The starting design was a helical minibinder of 69 residues, modelled with its first and third helices lying against the target, a blue (type 1) copper domain-containing protein from a Flavobacteriales bacterium. All the structures and binding effects described here were computed, not measured.

Target sequence: MKKLLLILFILSSFNSKATIHQIGVWGGYYQFVPSSITIQLGDTIQWEPYFGLLPTMLHTITSDNIPTGAAAFDQVWQMPADTFFQYIPQVAGLYEYVCTPHIPNGMTGEFTVINGTTAINEHNSNKELIKVTNILGRETKGTKNKPLFYIYNDGTVEKRITLN

Starting binder sequence: DTYLDFLIDWFRNNDENFSPKLQEMAREIIKVLRKMKELKKAGKDEEYKEYRKKLIAMLKAFAEEKKRQ

The predicted pose of the binder on its target:
Amino acid sequence: MKKLLLILFILSSFNSKATIHQIGVWGGYYQFVPSSITIQLGDTIQWEPYFGLLPTMLHTITSDNIPTGAAAFDQVWQMPADTFFQYIPQVAGLYEYVCTPHIPNGMTGEFTVINGTTAINEHNSNKELIKVTNILGRETKGTKNKPLFYIYNDGTVEKRITLN
Amino acid sequence: DTYLDFLIDWFRNNDENFSPKLQEMAREIIKVLRKMKELKKAGKDEEYKEYRKKLIAMLKAFAEEKKRQ
Repeated sequence: MKKLLLILFILSSFNSKATIHQIGVWGGYYQFVPSSITIQLGDTIQWEPYFGLLPTMLHTITSDNIPTGAAAFDQVWQMPADTFFQYIPQVAGLYEYVCTPHIPNGMTGEFTVINGTTAINEHNSNKELIKVTNILGRETKGTKNKPLFYIYNDGTVEKRITLN
Repeated sequence: DTYLDFLIDWFRNNDENFSPKLQEMAREIIKVLRKMKELKKAGKDEEYKEYRKKLIAMLKAFAEEKKRQ
């Protein structure tokens, strides 16, 4: 019982350091889904077909305004083999990207890369809770004995485990 | 094929539906697209990338102006 709780706590700590964030490319509707996300430095962005929908026309995933020192990207998204692209940001900041041919259609996206900060006192903040996710980054209604990630509008993320 | 020809055709085929301001912007964008085709054919990769940055900025400005209509 006590040794099991210690093992769970250790595993929870390891899982909080690296996450793959999935972005669906919904080419037929000129969208990246979600179009805006916040991730931790060291996490991975993965673009994939929205609900498995393969492209019917040429798209791109092209960096636009990105932090100084960040690696630029320009990924073609046209053939089935193109429909997997990962990027691991090395610099914190706001990353804006586009589908170049479909900018006139509004096909744009962004992600913000933060260094996690340990908040000293959450009650002194004007921040609002946006969502609660599991360790896979998927929104959930909150479960006991599992690590949950409380994501706030100021970019802070809190990892919490509610025990029975 | 590249998206350069797609965009040139898109602007030309939709020109009659654009405002005079958007038509002017579209003409300038087409000039940049044609220059990019020339640079790509000539293998001038660094100049091509600089023009791509210019193109993206111009397409964003076009999209913003279109929202005002």

The binder gathered around the target's stretch from Thr100 to Pro104. From helix 1, Tyr3 lay against the target's Leu58, Thr60, Thr100 and Pro101, Phe6 covered Pro101 and His102, Leu7 met Pro101, and Trp10 rested on Pro104. From helix 3, Ile56 fitted against the target's Asp64, Val98 and Ile103, and Leu59 against Thr100, Ile103 and Pro104. The binder's Arg52 and Lys60 formed salt bridges with the target's Asp74 and Asp64, respectively. Each step was made on the best design so far, the reference, and compared with it.

Step 1 put serine in place of Ala26 and alanine in place of Glu64: a better binder, by prediction. Neither position held a steady contact with the target before or after, and the binder's Leu59 lost its packing against the target's Pro104, so the contacts did not explain the gain. Both replacements were carried forward.

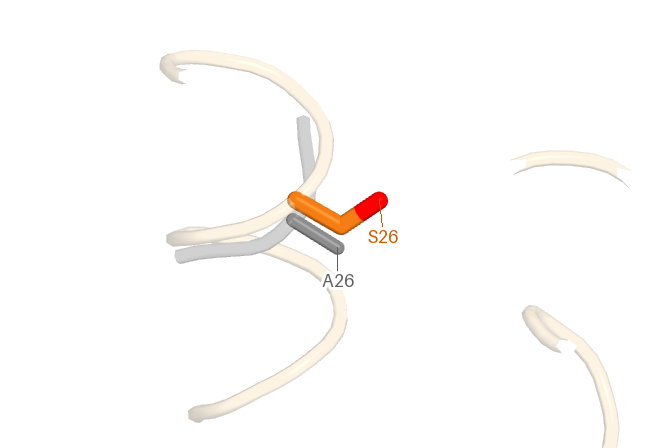
Serine (orange) in place of Ala26 (gray), with no target residue, blue in these close-ups, near enough to be drawn. In every panel, a dashed line is a polar contact in that particular model; only those that persist from model to model count as bonds in the text.

When valine in place of Ile56 and phenylalanine in place of Leu59 entered the reference in step 2, predicted binding was greatly weakened. The original pair had flanked the target's Ile103, whereas the variant could not be placed reliably. Shrinking one side chain while enlarging its neighbour may have spoiled a close fit, though either change could have been responsible.

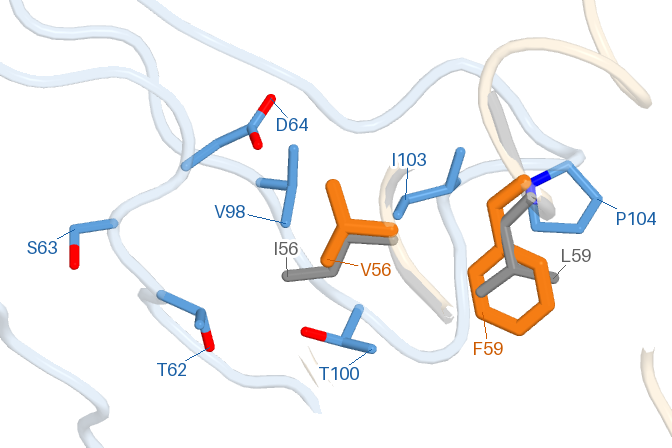
Valine in place of Ile56 and phenylalanine in place of Leu59, overlaid on the reference pose by the target's Asp64, Val98, Thr100 and Ile103.

Carrying histidine in place of Phe6 and aspartate in place of Ala63, the binder of step 3 was expected to attach far less firmly. Phe6 had covered the target's Pro101 and His102, and Ala63 had grazed its Ile103 and Pro104; now no dependable arrangement emerged. Both replacements brought polarity to a largely nonpolar surface, a plausible cost that could not be assigned to either alone.

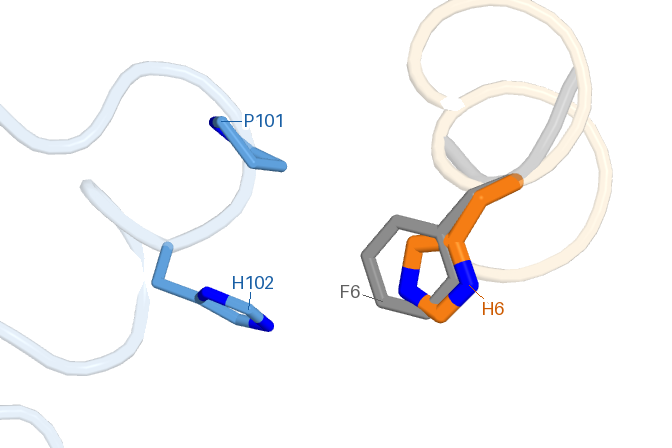
Histidine in place of Phe6, overlaid on the reference pose beside the target's Pro101 and His102.

With tyrosine in place of Leu7, in step 4, computed binding was far worse. Leucine had sat against the target's Pro101, and the variant's position was uncertain. The long, rigid ring probably did not fit the same space.

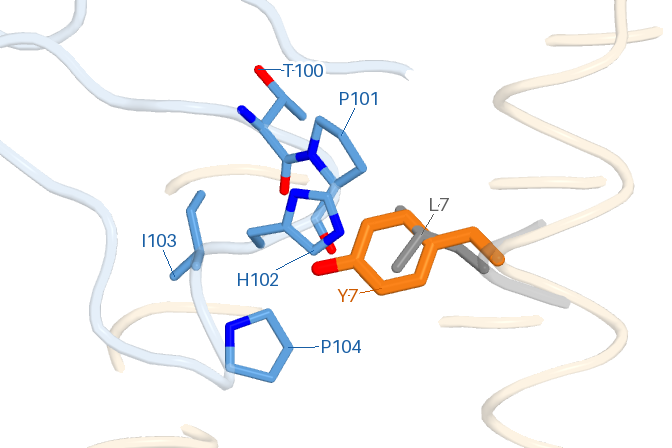
Tyrosine in place of Leu7, overlaid on the reference pose along the target's Thr100 to Pro104.

Step 5 tried leucine in place of Ile56: a much poorer binder in the prediction. Isoleucine's fit against the target's Asp64, Val98 and Ile103 gave way to no trustworthy complex. The two side chains are equal in size and differ in branching, which suggested that shape mattered here as well as hydrophobicity.

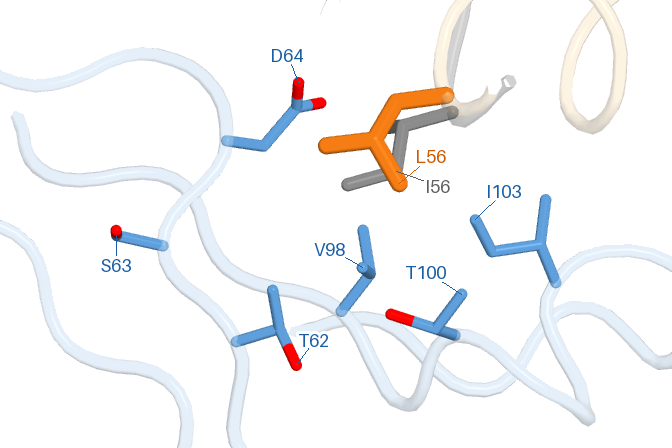
Leucine in place of Ile56, near the target's Asp64, Val98 and Ile103.

When step 6 introduced glutamate in place of Asp1 and lysine in place of Arg52, modelled binding improved. Glu1 brushed the target's Val76, where aspartate had made no lasting contact. Lys52 kept the salt bridge to the target's Asp74 without arginine's packing. Farther along, the binder's Lys60 gained a salt bridge to the target's Glu96, and both Lys60 and Ala63 settled against the target's Ile103. Helix 3 may have seated better, though neither replacement could be credited alone. Both passed into the reference.

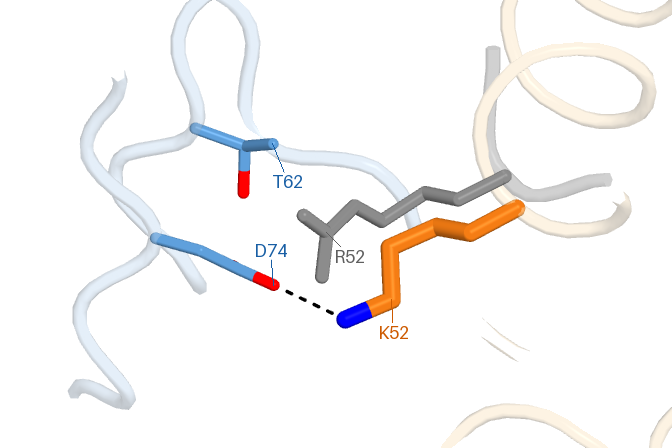
Lysine in place of Arg52, with the target's Thr62 and Asp74.

Carrying arginine in place of Ile56 and tryptophan in place of Leu59, the binder of step 7 was predicted to hold far less firmly. In the reference, both positions packed around the target's Ile103, with Leu59 again reaching Pro104. The variant found no convincing placement, perhaps because a long charged chain and a bulky ring overfilled that space.

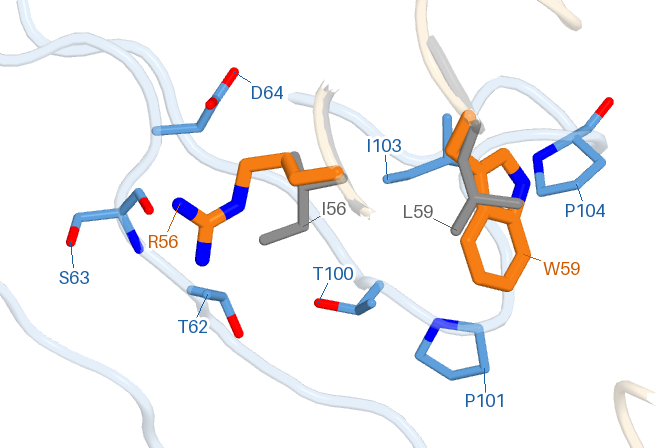
Arginine in place of Ile56 and tryptophan in place of Leu59, overlaid on the reference pose by the target's Asp64, Thr100, Ile103 and Pro104.

With glutamine in place of Glu1 and arginine in place of Lys52, in step 8, predicted binding was much worse. The complex was too uncertain to show what became of the touch on the target's Val76 or the bridge to its Asp74. This variant differed from the step 1 design only at position 1, which cast suspicion on glutamine, at least alongside Arg52. The faint contact there did not explain so large a loss.

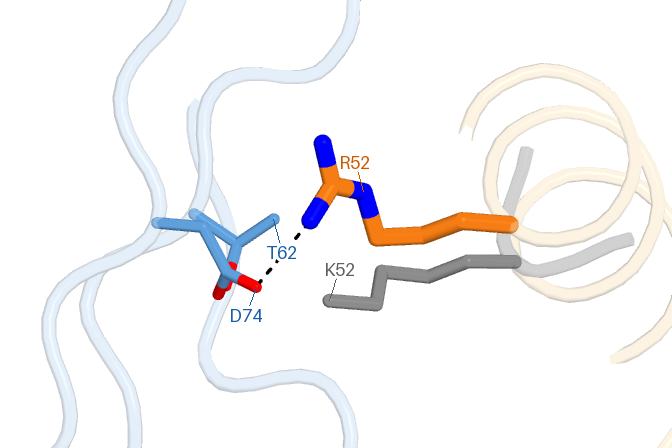
Arginine in place of Lys52, with the target's Thr62 and Asp74.

Step 9 put serine in place of Glu1: a worse binder, as computed. Serine still skimmed the target's Val76 and now also its Leu58, but the binder's Lys60 lost its bridge to the target's Glu96. The first residue may therefore have influenced how the whole binder sat, and Glu1 stayed.

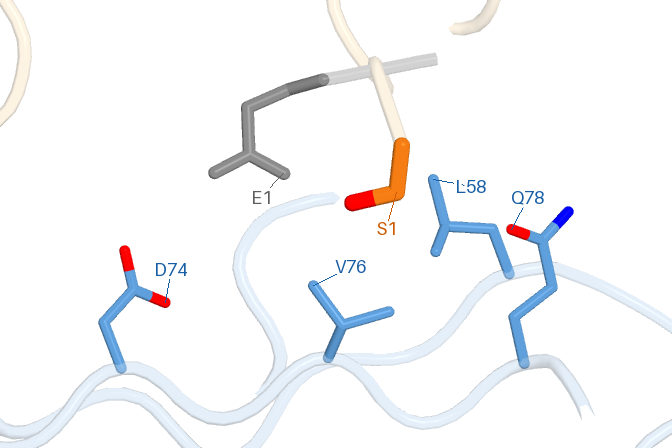
Serine in place of Glu1, near the target's Leu58, Asp74, Val76 and Gln78.

When valine was introduced in place of Ala63 in step 10, predicted binding was essentially unchanged. Valine reached the target's Pro104 as well as Ile103, while the binder's Lys60 came away from Ile103. Gain and loss may have cancelled, and the reference kept alanine.

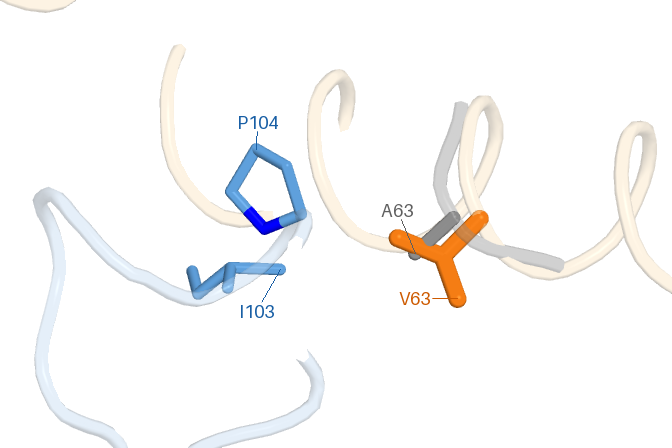
Valine in place of Ala63, beside the target's Ile103 and Pro104.

Carrying tyrosine in place of Phe6, the binder of step 11 was expected to attach more firmly. The ring still covered the target's Pro101 and His102, and the residue now also made a hydrogen bond to His102. Tyrosine adds only a hydroxyl to phenylalanine, so it probably won a polar interaction at no cost in packing. Tyr6 joined the reference.

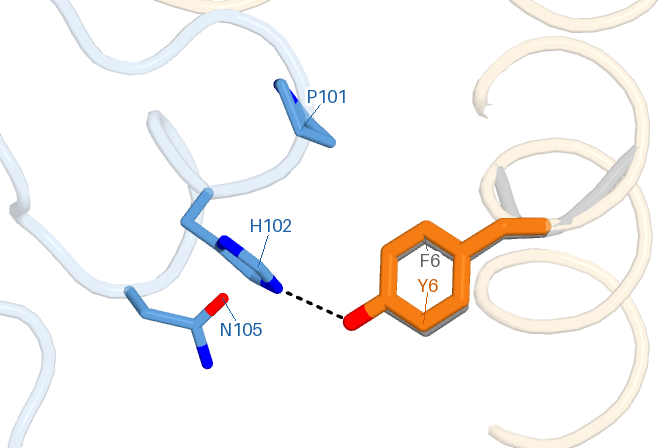
Tyrosine in place of Phe6, with the target's Pro101, His102 and Asn105.

With tyrosine in place of Leu55, in step 12, modelled binding was far worse. Leucine had only just reached the target's Thr100, yet the variant had no well-defined position on the target. That slight contact did not account for the loss; the ring may have crowded the interface or the binder's own helices.

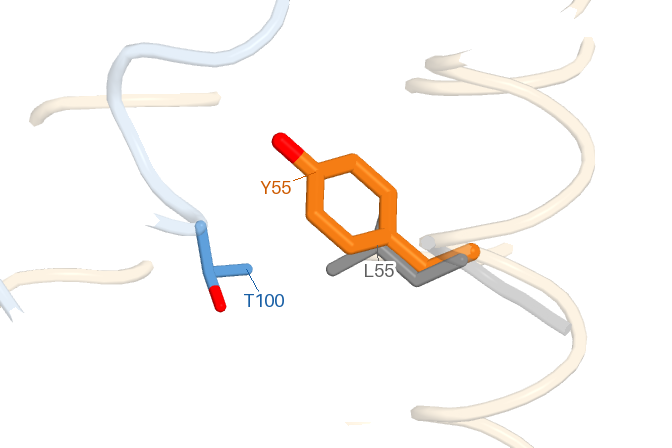
Tyrosine in place of Leu55, overlaid on the reference pose near the target's Thr100.

Step 13 combined phenylalanine in place of Tyr6 with proline in place of Ile56: a far weaker binder, by prediction. Tyr6 had bonded to the target's His102 and Ile56 had lain against its Asp64 and Ile103, but the variant could not be positioned with confidence. Since only the proline distinguished it from the step 6 design, that was the likely main cause. Proline lacks the backbone amide hydrogen a helix needs and could have distorted helix 3.

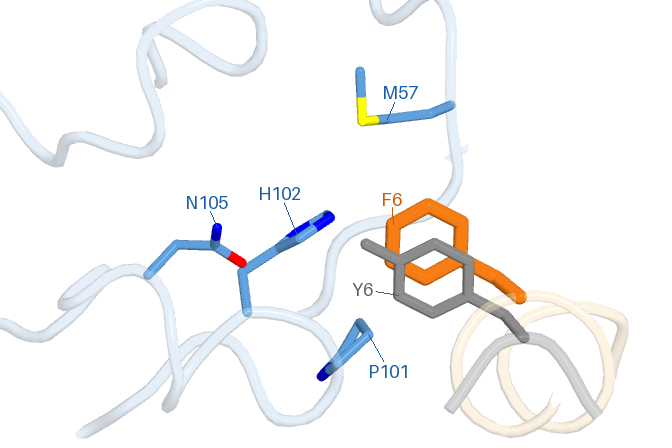
Phenylalanine in place of Tyr6, with the target's Met57, Pro101, His102 and Asn105.

When isoleucine went in place of Leu7 in step 14, computed binding was sharply weakened. Isoleucine kept the target's Pro101 and added Thr100, while the binder's Tyr6 and Ala63 picked up the target's Leu58 and Pro104, respectively. However, the binder's Tyr3 left Pro101, its Ile56 left Asp64, and its Lys60 lost the bridge to Glu96. Branching close to the backbone seemed to have shifted the binder, trading useful contacts for poorer ones.

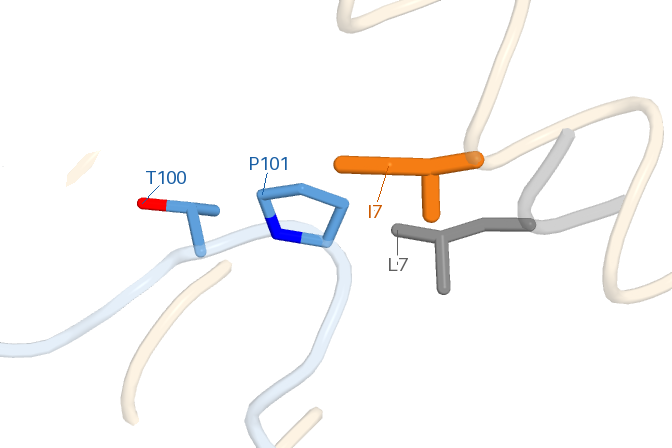
Isoleucine in place of Leu7, beside the target's Thr100 and Pro101.

Carrying glutamine in place of Tyr6, the binder of step 15 was predicted to attach much less firmly. Glutamine made a hydrogen bond to the target's His102 but gave up the packing on both Pro101 and His102. The bond apparently could not make up for the missing aromatic face.

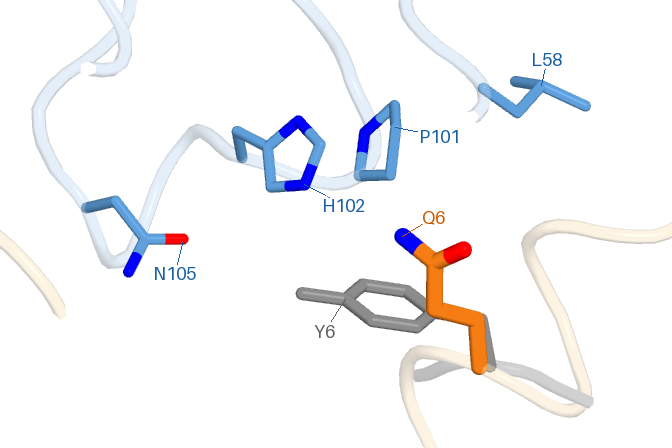
Glutamine in place of Tyr6, with the target's Leu58, Pro101, His102 and Asn105.

With glutamine in place of Ala63, in step 16, expected binding was about the same. Like valine, glutamine lay against the target's Pro104 as well as Ile103. The position seemed to have room for a larger neutral side chain without rewarding it, and alanine was retained.

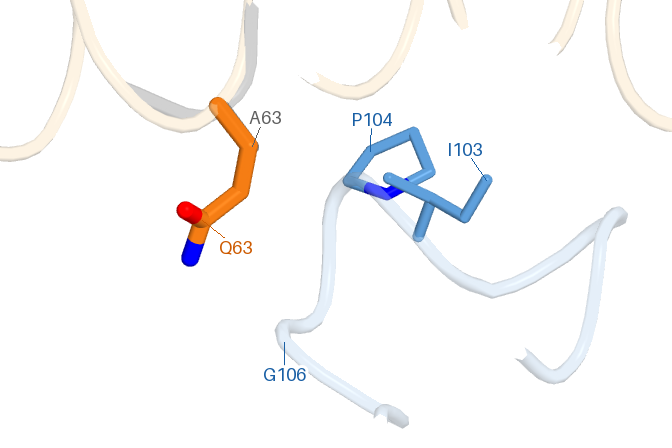
Glutamine in place of Ala63, near the target's Ile103, Pro104 and Gly106.

The best design overall was that of step 11, with Glu1, Tyr6, Ser26, Lys52 and Ala64 as its differences from the start. Its interface was modelled with confidence, and it was predicted to be a far better binder than the starting design.

Final binder sequence: ETYLDYLIDWFRNNDENFSPKLQEMSREIIKVLRKMKELKKAGKDEEYKEYKKKLIAMLKAFAAEKKRQ

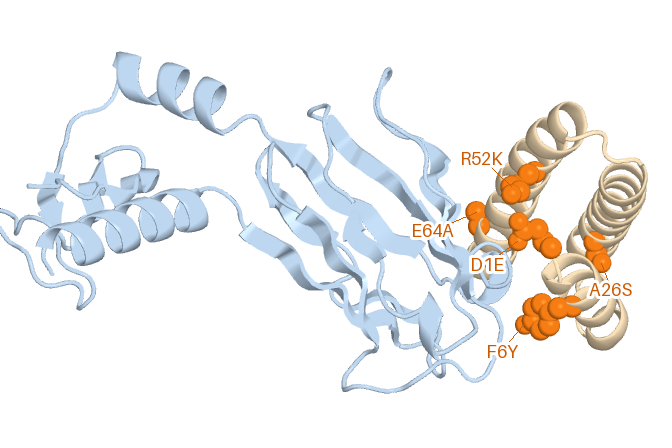
The whole final complex, with the target pale blue, the binder pale orange, and the side chains that differ from the start as orange spheres.

The predictions favored a closely fitted nonpolar surface around the target's Pro101, Ile103 and Pro104. On helix 1, binder position 6 did best with tyrosine, which both packed and bonded to the target's His102, and position 7 preferred leucine to isoleucine or tyrosine. Tyr3 and Trp10 completed that face but were never varied. On helix 3, the models favored isoleucine at 56 and leucine at 55 and 59, although 59 was only ever changed together with 56. Lysines at 52 and 60, the latter never varied, matched the target's acidic Asp74, Asp64 and Glu96. Glutamate was favored at position 1 despite lying near the like charge of the target's Asp74, and position 63 accepted alanine, valine or glutamine about equally.

The predictions argued against added bulk or altered branching at the binder's leucines and isoleucine in the interface, against proline within helix 3, and against giving up the ring at position 6 for a hydrogen bond alone.